Researcher: The site on our target, a mycobacterial protein containing an endonuclease NucS C-terminal domain, mixes small alanines with charged and polar side chains. How can a nanobody grip a surface so comfortable in water?

The target sequence is: MLARLDEAFEKEGIATYPRLTDPDLKSHDRVYILDAAKPIKGLAPMRELFRDETTLQEFIWKHHDWFPDLRRLGLHNFQQQAALGSGRRVDLLCKRRGSKQLVGIELKVREPDDRAVGQLQQYLDDLADHAQTNGYDSAHLIVITGQPDTSVRNRVEQYAARQGHEVTFLLYRVHMELSSHP

The starting nanobody is: QLQLVESGGGLVQPGGSLRLSCEASGFIVNISDMGWYRQAPGKQRELVAFITRQGVTVYADSVKGRFTISRDNAKNTVYLQMNSLRPEDTAIYYCAKPKRRFVKVDDLDELYWGKGTPVTVSS

Predicted complex (target, then binder):
């Protein structure tokens, strides 16, 4: 049964992890669907690999240059778990090259709710105050989430516009690709 | 030289519609934050609608659902579409541009202003 299913998936260009023919595969094991010829629709399964915000934070800390949206900003001088003047901690604090802009990065791995709006608004205000106190011209909050929430984004963006703050929402996705060894 | 020139105001009956235009020169509207404000006689100038360079829009509670701010990059122009007009909307309407980035919308001293276009909503 599984061998025929695996063969059918392979003919359609659908790969799995683990393979359906894996001798160690058990009935309750999770199987992820991979598409070697197409982008992988495994956001939910690969999201589980980054369940821990600390792990995702460390990955961003070490590899921010891998992400075009972050690399484009020219970020440097990263600090993890930085305390703002209010006592509130931001996951990453850094600077934008070529400008006097303080940048805060907040990771939201779980689905945001109404409380997230108030929390993010507080981060915006706290970051802007911290930037002013430390001689920066402006502040920019970057919110990185694994789940889209248009309502939370819109409400925070409108608040930021009213207050003259800058906010960017980024959605992280995990993409796996197999390529031939040279 | 920066200039903001409003047009499209006039007399209209309650329930009617008007479209205000603000032609800008000396800067590029598409990469600027822009706003519409209004001032009724004896009152303080107040925000009506604001659009950021990223396209985020903000409206006063009193006009939400009736007014729409937009811009036309080819004409370097900002619009205010005003529907379901009420007598309370009677005011001089001003186009505005922040003097710098990161200006609060209600920080009126930090804005450049047009000359205004009067709007009267009356039977």

Modeller: It has to repay the cost of displacing that water through packing and hydrogen bonds. All structures and binding changes here are computed, not measured. Each variant carries substitutions in the nanobody and is compared with the reference, the best design so far.

Researcher: Does F102K make a better binder than the starting design?

Modeller: No, it is predicted to be poorer. F102, in CDR3, rests against the target's S138, G164 and E166, while the lysine variant has no reliable pose. A possible attraction to E166 apparently cannot replace the ring's packing.

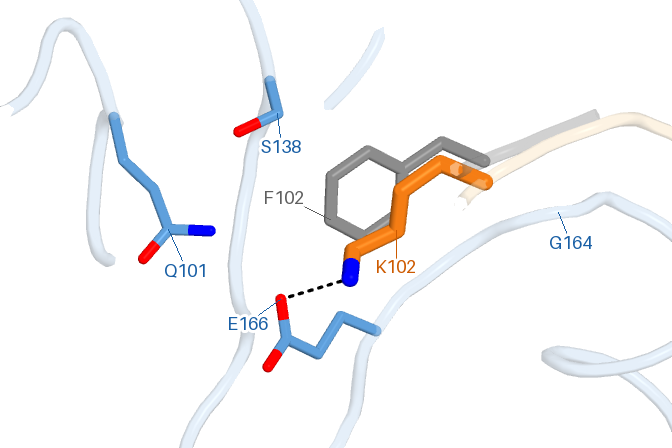
F102K near target S138, G164 and E166, with the old side chain gray, the new one orange and target residues blue. These views use one predicted model apiece and draw its polar contacts as dashes; a bond that most other predictions lack is treated as absent in the text.

Researcher: Does V56Y bring stronger binding?

Modeller: No, predicted binding weakens sharply. V56, in CDR2, lies against E157 and Q158 on a target helix. The variant cannot be placed confidently, perhaps because tyrosine is too large for that spot.

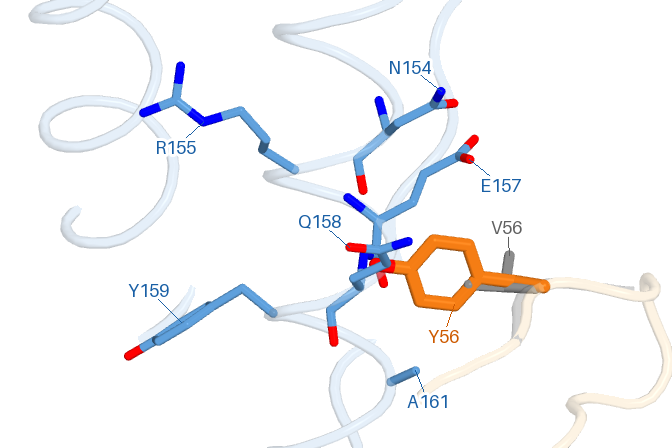
V56Y overlaid on the reference pose, near target E157, Q158 and A161.

Researcher: What is the likely effect of K104G/D109N?

Modeller: Likely a large loss. In CDR3, K104 leans on target Q163, while D109 has no lasting contact. No dependable pose emerges. Glycine may remove packing and loosen the loop, but the two substitutions cannot be separated.

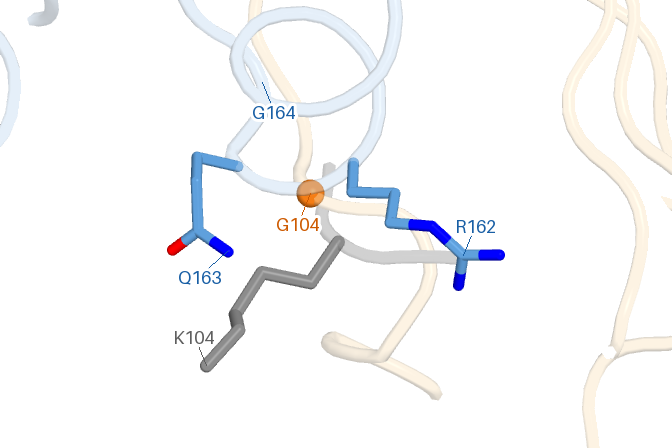
K104G beside target R162, Q163 and G164.

Researcher: Does V58Q push affinity up or down?

Modeller: Far down, in the prediction. V58, in CDR2, sits against target Q158 and R162, and with glutamine the pose is uncertain. A compact nonpolar group probably suits their hydrocarbon stems better than a flexible amide.

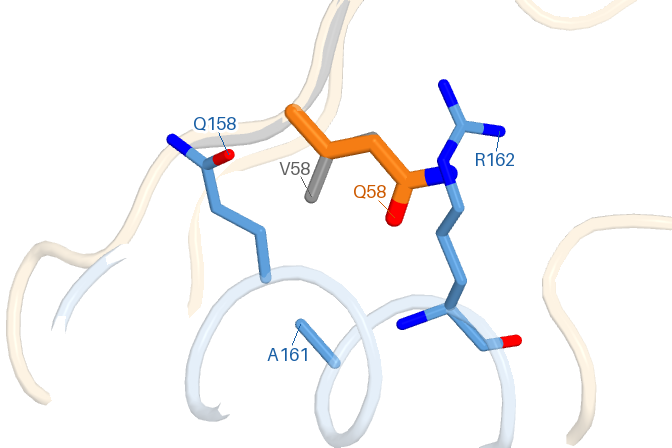
V58Q overlaid on the reference pose, near target Q158, A161 and R162.

Researcher: Should I worry that T57D/V58S might wreck binding?

Modeller: Yes, binding is predicted to worsen, with no clear pose. T57 only grazes target Q158, whereas serine shrinks V58's packing surface. That fits a preference for valine, though the added charge could also matter.

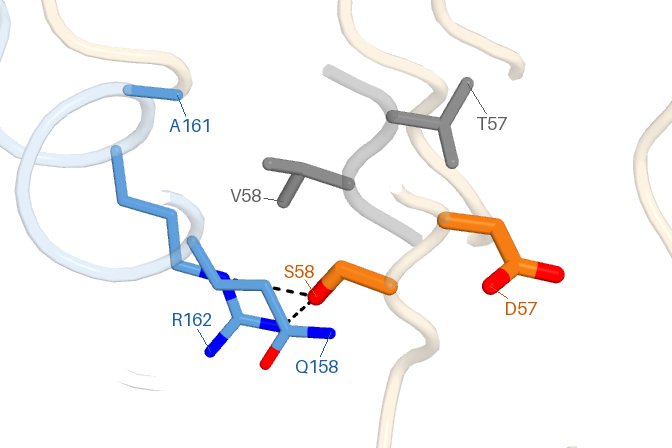
T57D/V58S beside target Q158, A161 and R162.

Researcher: True or false: F102M/V103L changes binding very little.

Modeller: False; modelled binding deteriorates greatly. The ring lying on target S138, G164 and E166 becomes a flexible chain, and V103, which just brushes target G164, grows longer. Without a trustworthy pose, either could be responsible.

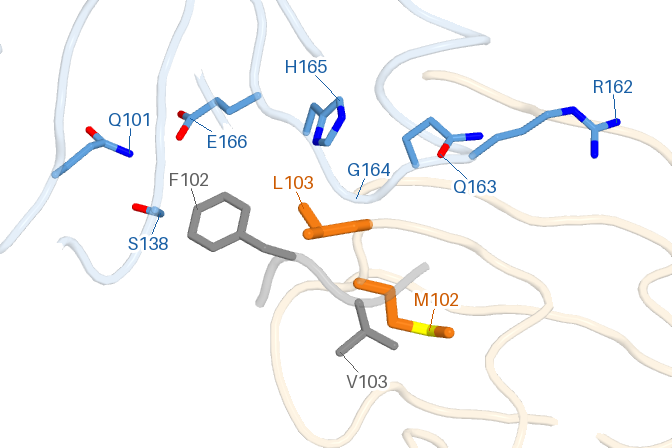
F102M/V103L overlaid on the reference pose, near target S138, G164 and E166.

Researcher: Is the V103A variant a better binder?

Modeller: No, it is predicted to be much poorer, and its placement is unresolved. Valine's faint contact with target G164 does not explain this. Its branched side chain may help shape CDR3.

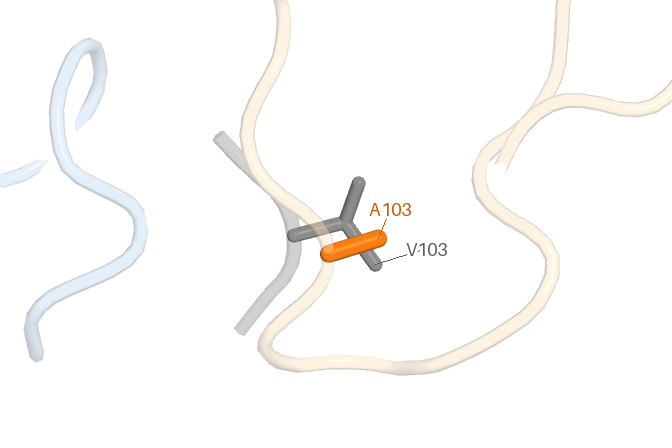
V103A overlaid on the reference pose, with no target residue close enough to draw.

Researcher: Does V105Y strengthen binding?

Modeller: No, computed binding falls steeply. V105, in CDR3, nestles against target R162, and their backbones share a hydrogen bond. Tyrosine yields no convincing pose; its bulk may hold those backbones apart.

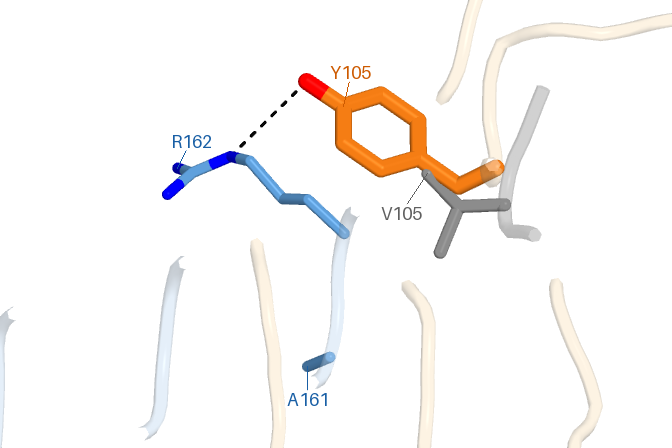
V105Y beside target A161 and R162.

Researcher: What should I expect from R53T?

Modeller: A predicted gain, making this the new reference. Neither residue at this CDR2 position touches the target steadily. Elsewhere, F102 trades target S138 for H165, and T52 loses target A161. Those contacts do not clearly explain the gain, though a shorter, neutral side chain may let the loop settle differently.

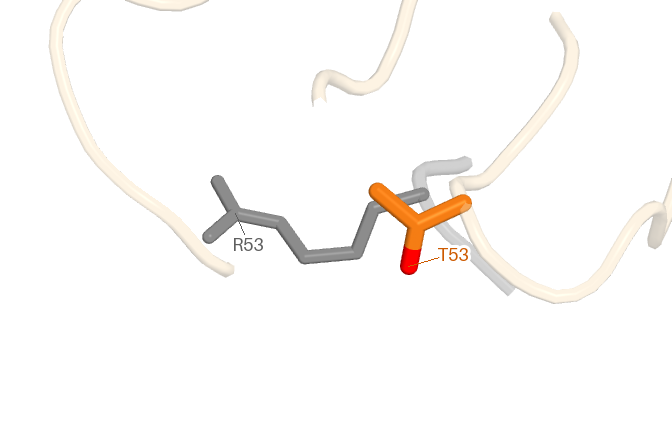
R53T, with no target residue close enough to draw.

Researcher: Which way does R101G/F102L move affinity?

Modeller: Down, by a large predicted margin. In this reference, CDR3's R101 only skims target E166, its salt-bridge partner in the starting design, while F102 covers target G164, H165 and E166. The variant has no settled pose. Lost ring packing, added flexibility or both could be the cause.

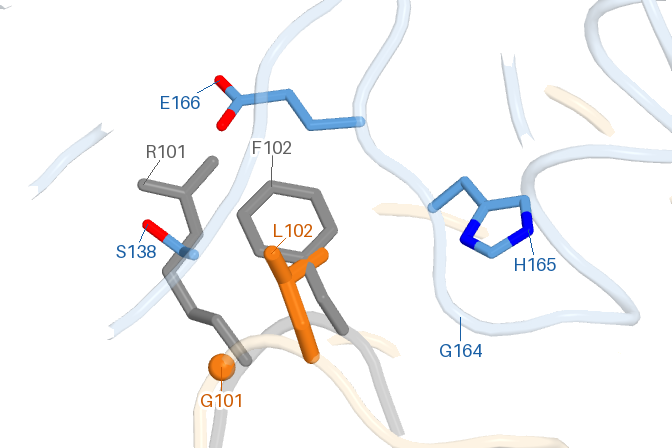
R101G/F102L overlaid on the reference pose, near target S138, G164, H165 and E166.

Researcher: I worry that D33R/Y59F might ruin binding. Should I?

Modeller: No, it is expected to enhance it, and both substitutions join R53T in the reference. In CDR1, D33 has no steady contact, whereas R33 lightly touches target A161 and G164. In CDR2, Y59's backbone hydrogen bond to target R162 gives way to a glancing contact from F59.

The pose also shifts. T52 regains target A161, R101 meets target S138, and V56 and V58 leave target Q158. F102 moves from target G164 toward A128. This reseating may underlie the gain, but neither substitution can be credited alone.

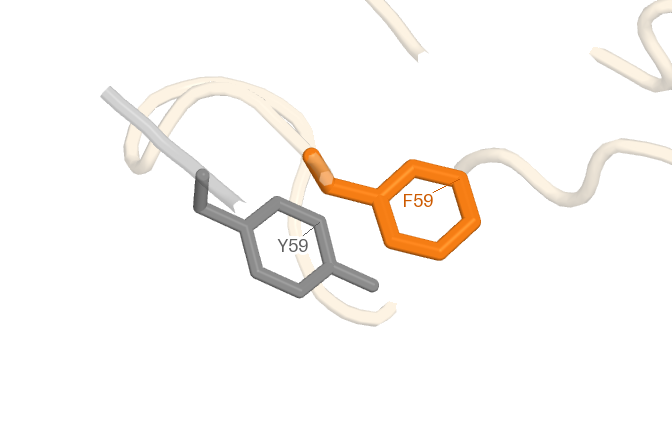
Y59F, with no target residue close enough to draw.

Researcher: True or false: F102N/V105E makes little difference.

Modeller: False; predicted binding deteriorates badly. F102 now lies among target A128, Q132, D137, S138 and A139, and V105 still holds target R162. The variant cannot be positioned reliably. Polar replacements probably sacrifice packing, even though glutamate could in principle pair with arginine.

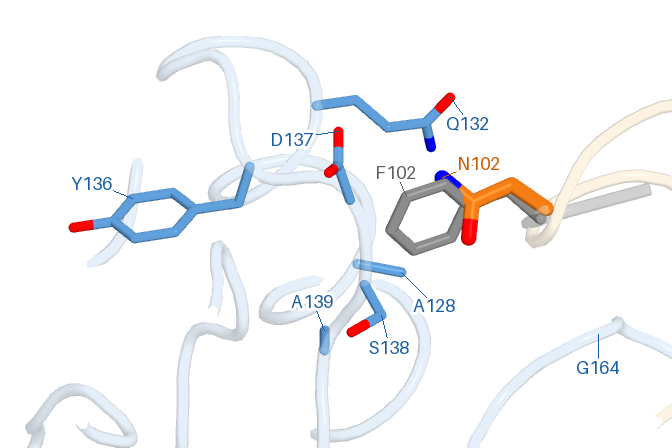
F102N overlaid on the reference pose, near target A128, Q132, D137, S138 and A139.

Researcher: Does T52I/K104Q give a better binder?

Modeller: No, a far poorer one is predicted, with no secure pose. T52 fits against target A161, and K104 against target Q163. Isoleucine may crowd the helix, or glutamine may lack lysine's reach and charge.

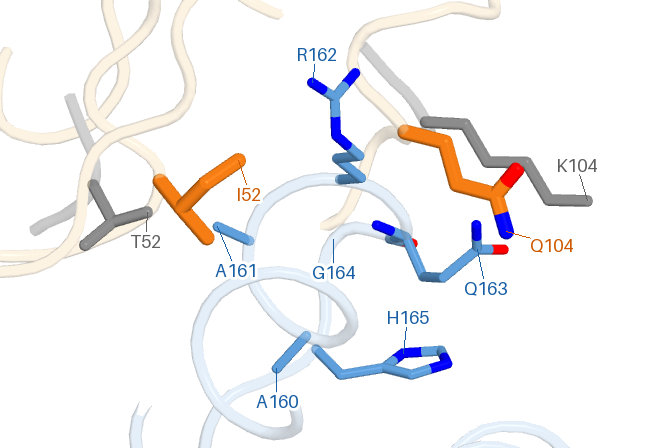
T52I/K104Q overlaid on the reference pose, near target A161, R162 and Q163.

Researcher: Does T52L/T57S bring tighter binding?

Modeller: No, modelled binding weakens greatly, and the pose is uncertain. Leucine again enlarges the residue facing target A161. T57 makes a backbone hydrogen bond to target Q158, which serine could in principle keep, so crowding at 52 is plausible but not isolated.

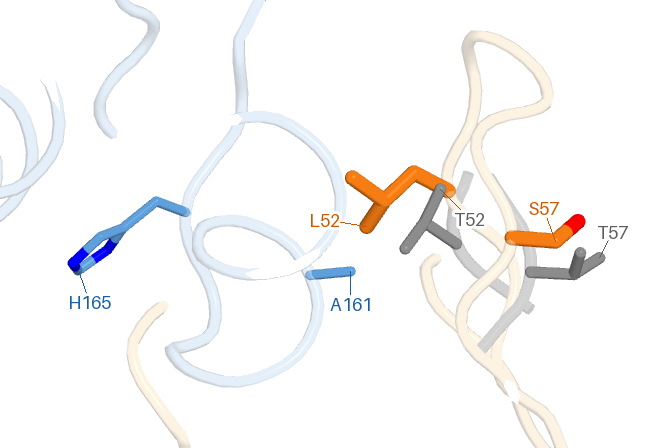
T52L/T57S with target A161 and H165.

Researcher: What is the likely effect of R101G alone?

Modeller: A predicted gain, so it enters the reference. Arginine rests on target S138, while glycine only grazes target D137, but neighbouring F102 adds target A131. Glycine may let the ring seat more fully. The loss with R101G/F102L may therefore reflect the leucine, although that variant starts from a different reference and pose.

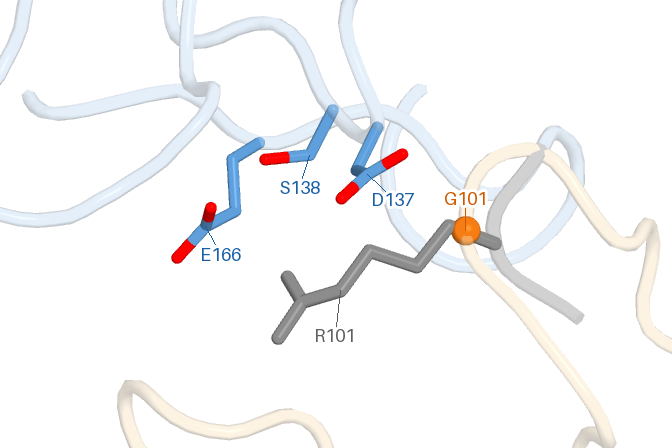
R101G near target D137, S138 and E166.

Researcher: Does F102W send affinity up or down?

Modeller: Far down, as computed. Tryptophan keeps phenylalanine's contacts with target A128, A131, Q132, D137, S138 and A139, and adds a hydrogen bond to the D137 backbone. The contacts do not explain the loss; the larger ring may fit only with strain.

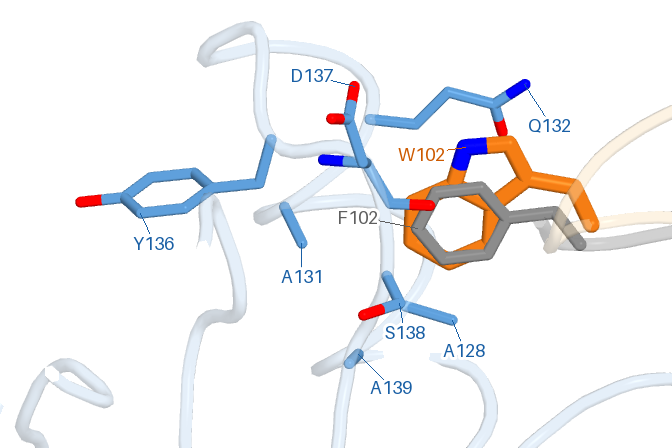
F102W among target A128, A131, Q132, D137, S138 and A139.

Researcher: Should I be concerned about F102L alone?

Modeller: Yes, binding is predicted to worsen. Leucine retains target A128, Q132, D137 and S138 but loses A131 and A139. It apparently fills this space less completely than a flat ring.

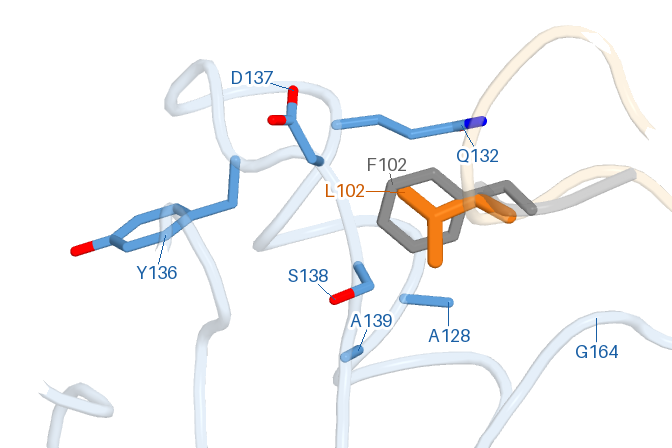
F102L among target A128, Q132, D137, S138 and A139.

Researcher: Which design is best overall?

Modeller: The one carrying D33R/R53T/Y59F/R101G. It is predicted to bind far better than the start, with moderate confidence in its interface.

Its sequence is: QLQLVESGGGLVQPGGSLRLSCEASGFIVNISRMGWYRQAPGKQRELVAFITTQGVTVFADSVKGRFTISRDNAKNTVYLQMNSLRPEDTAIYYCAKPKRGFVKVDDLDELYWGKGTPVTVSS

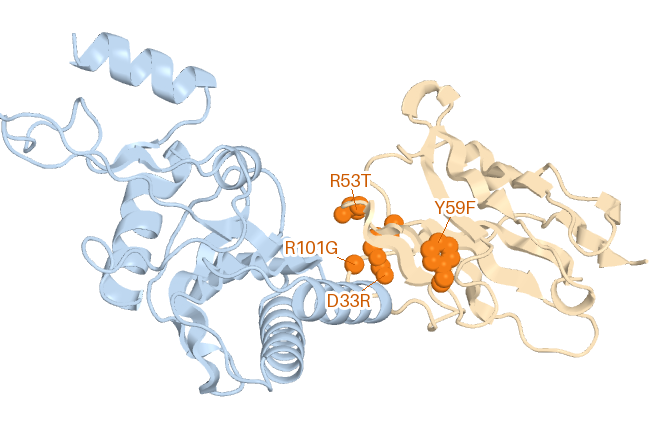
The whole final complex, with the target pale blue, the binder pale orange and side chains that differ from the start as orange spheres.

Researcher: What does this target want from a binder?

Modeller: The predictions favor phenylalanine at binder position 102, between the target's helical A128, A131 and Q132 and its D137 to A139 stretch. Lysine, leucine and tryptophan each fare worse. In this pose, glycine is preferred to arginine beside it at 101.

Along the other target helix, they favor compact side chains: binder T52 on target A161, V56 on E157, and V58 and V105 on R162. The longer binder K104 lies on target Q163. Hydrogen bonds run from the binder's backbone at T57 to target Q158, and at F59 and V105 to target R162; the F59 bond is back in the final model. Binder R33 also bonds to the target's A161 backbone, and binder Q54 to target T168.

They also favor keeping binder T53 and V103, despite little direct contact. They argue against tyrosine at 56 or 105 and polar replacements at 58, and, less certainly because those substitutions come in pairs, against enlarging T52 or replacing K104. On this polar surface, close fit appears to count for more than an extra charge or hydrogen bond.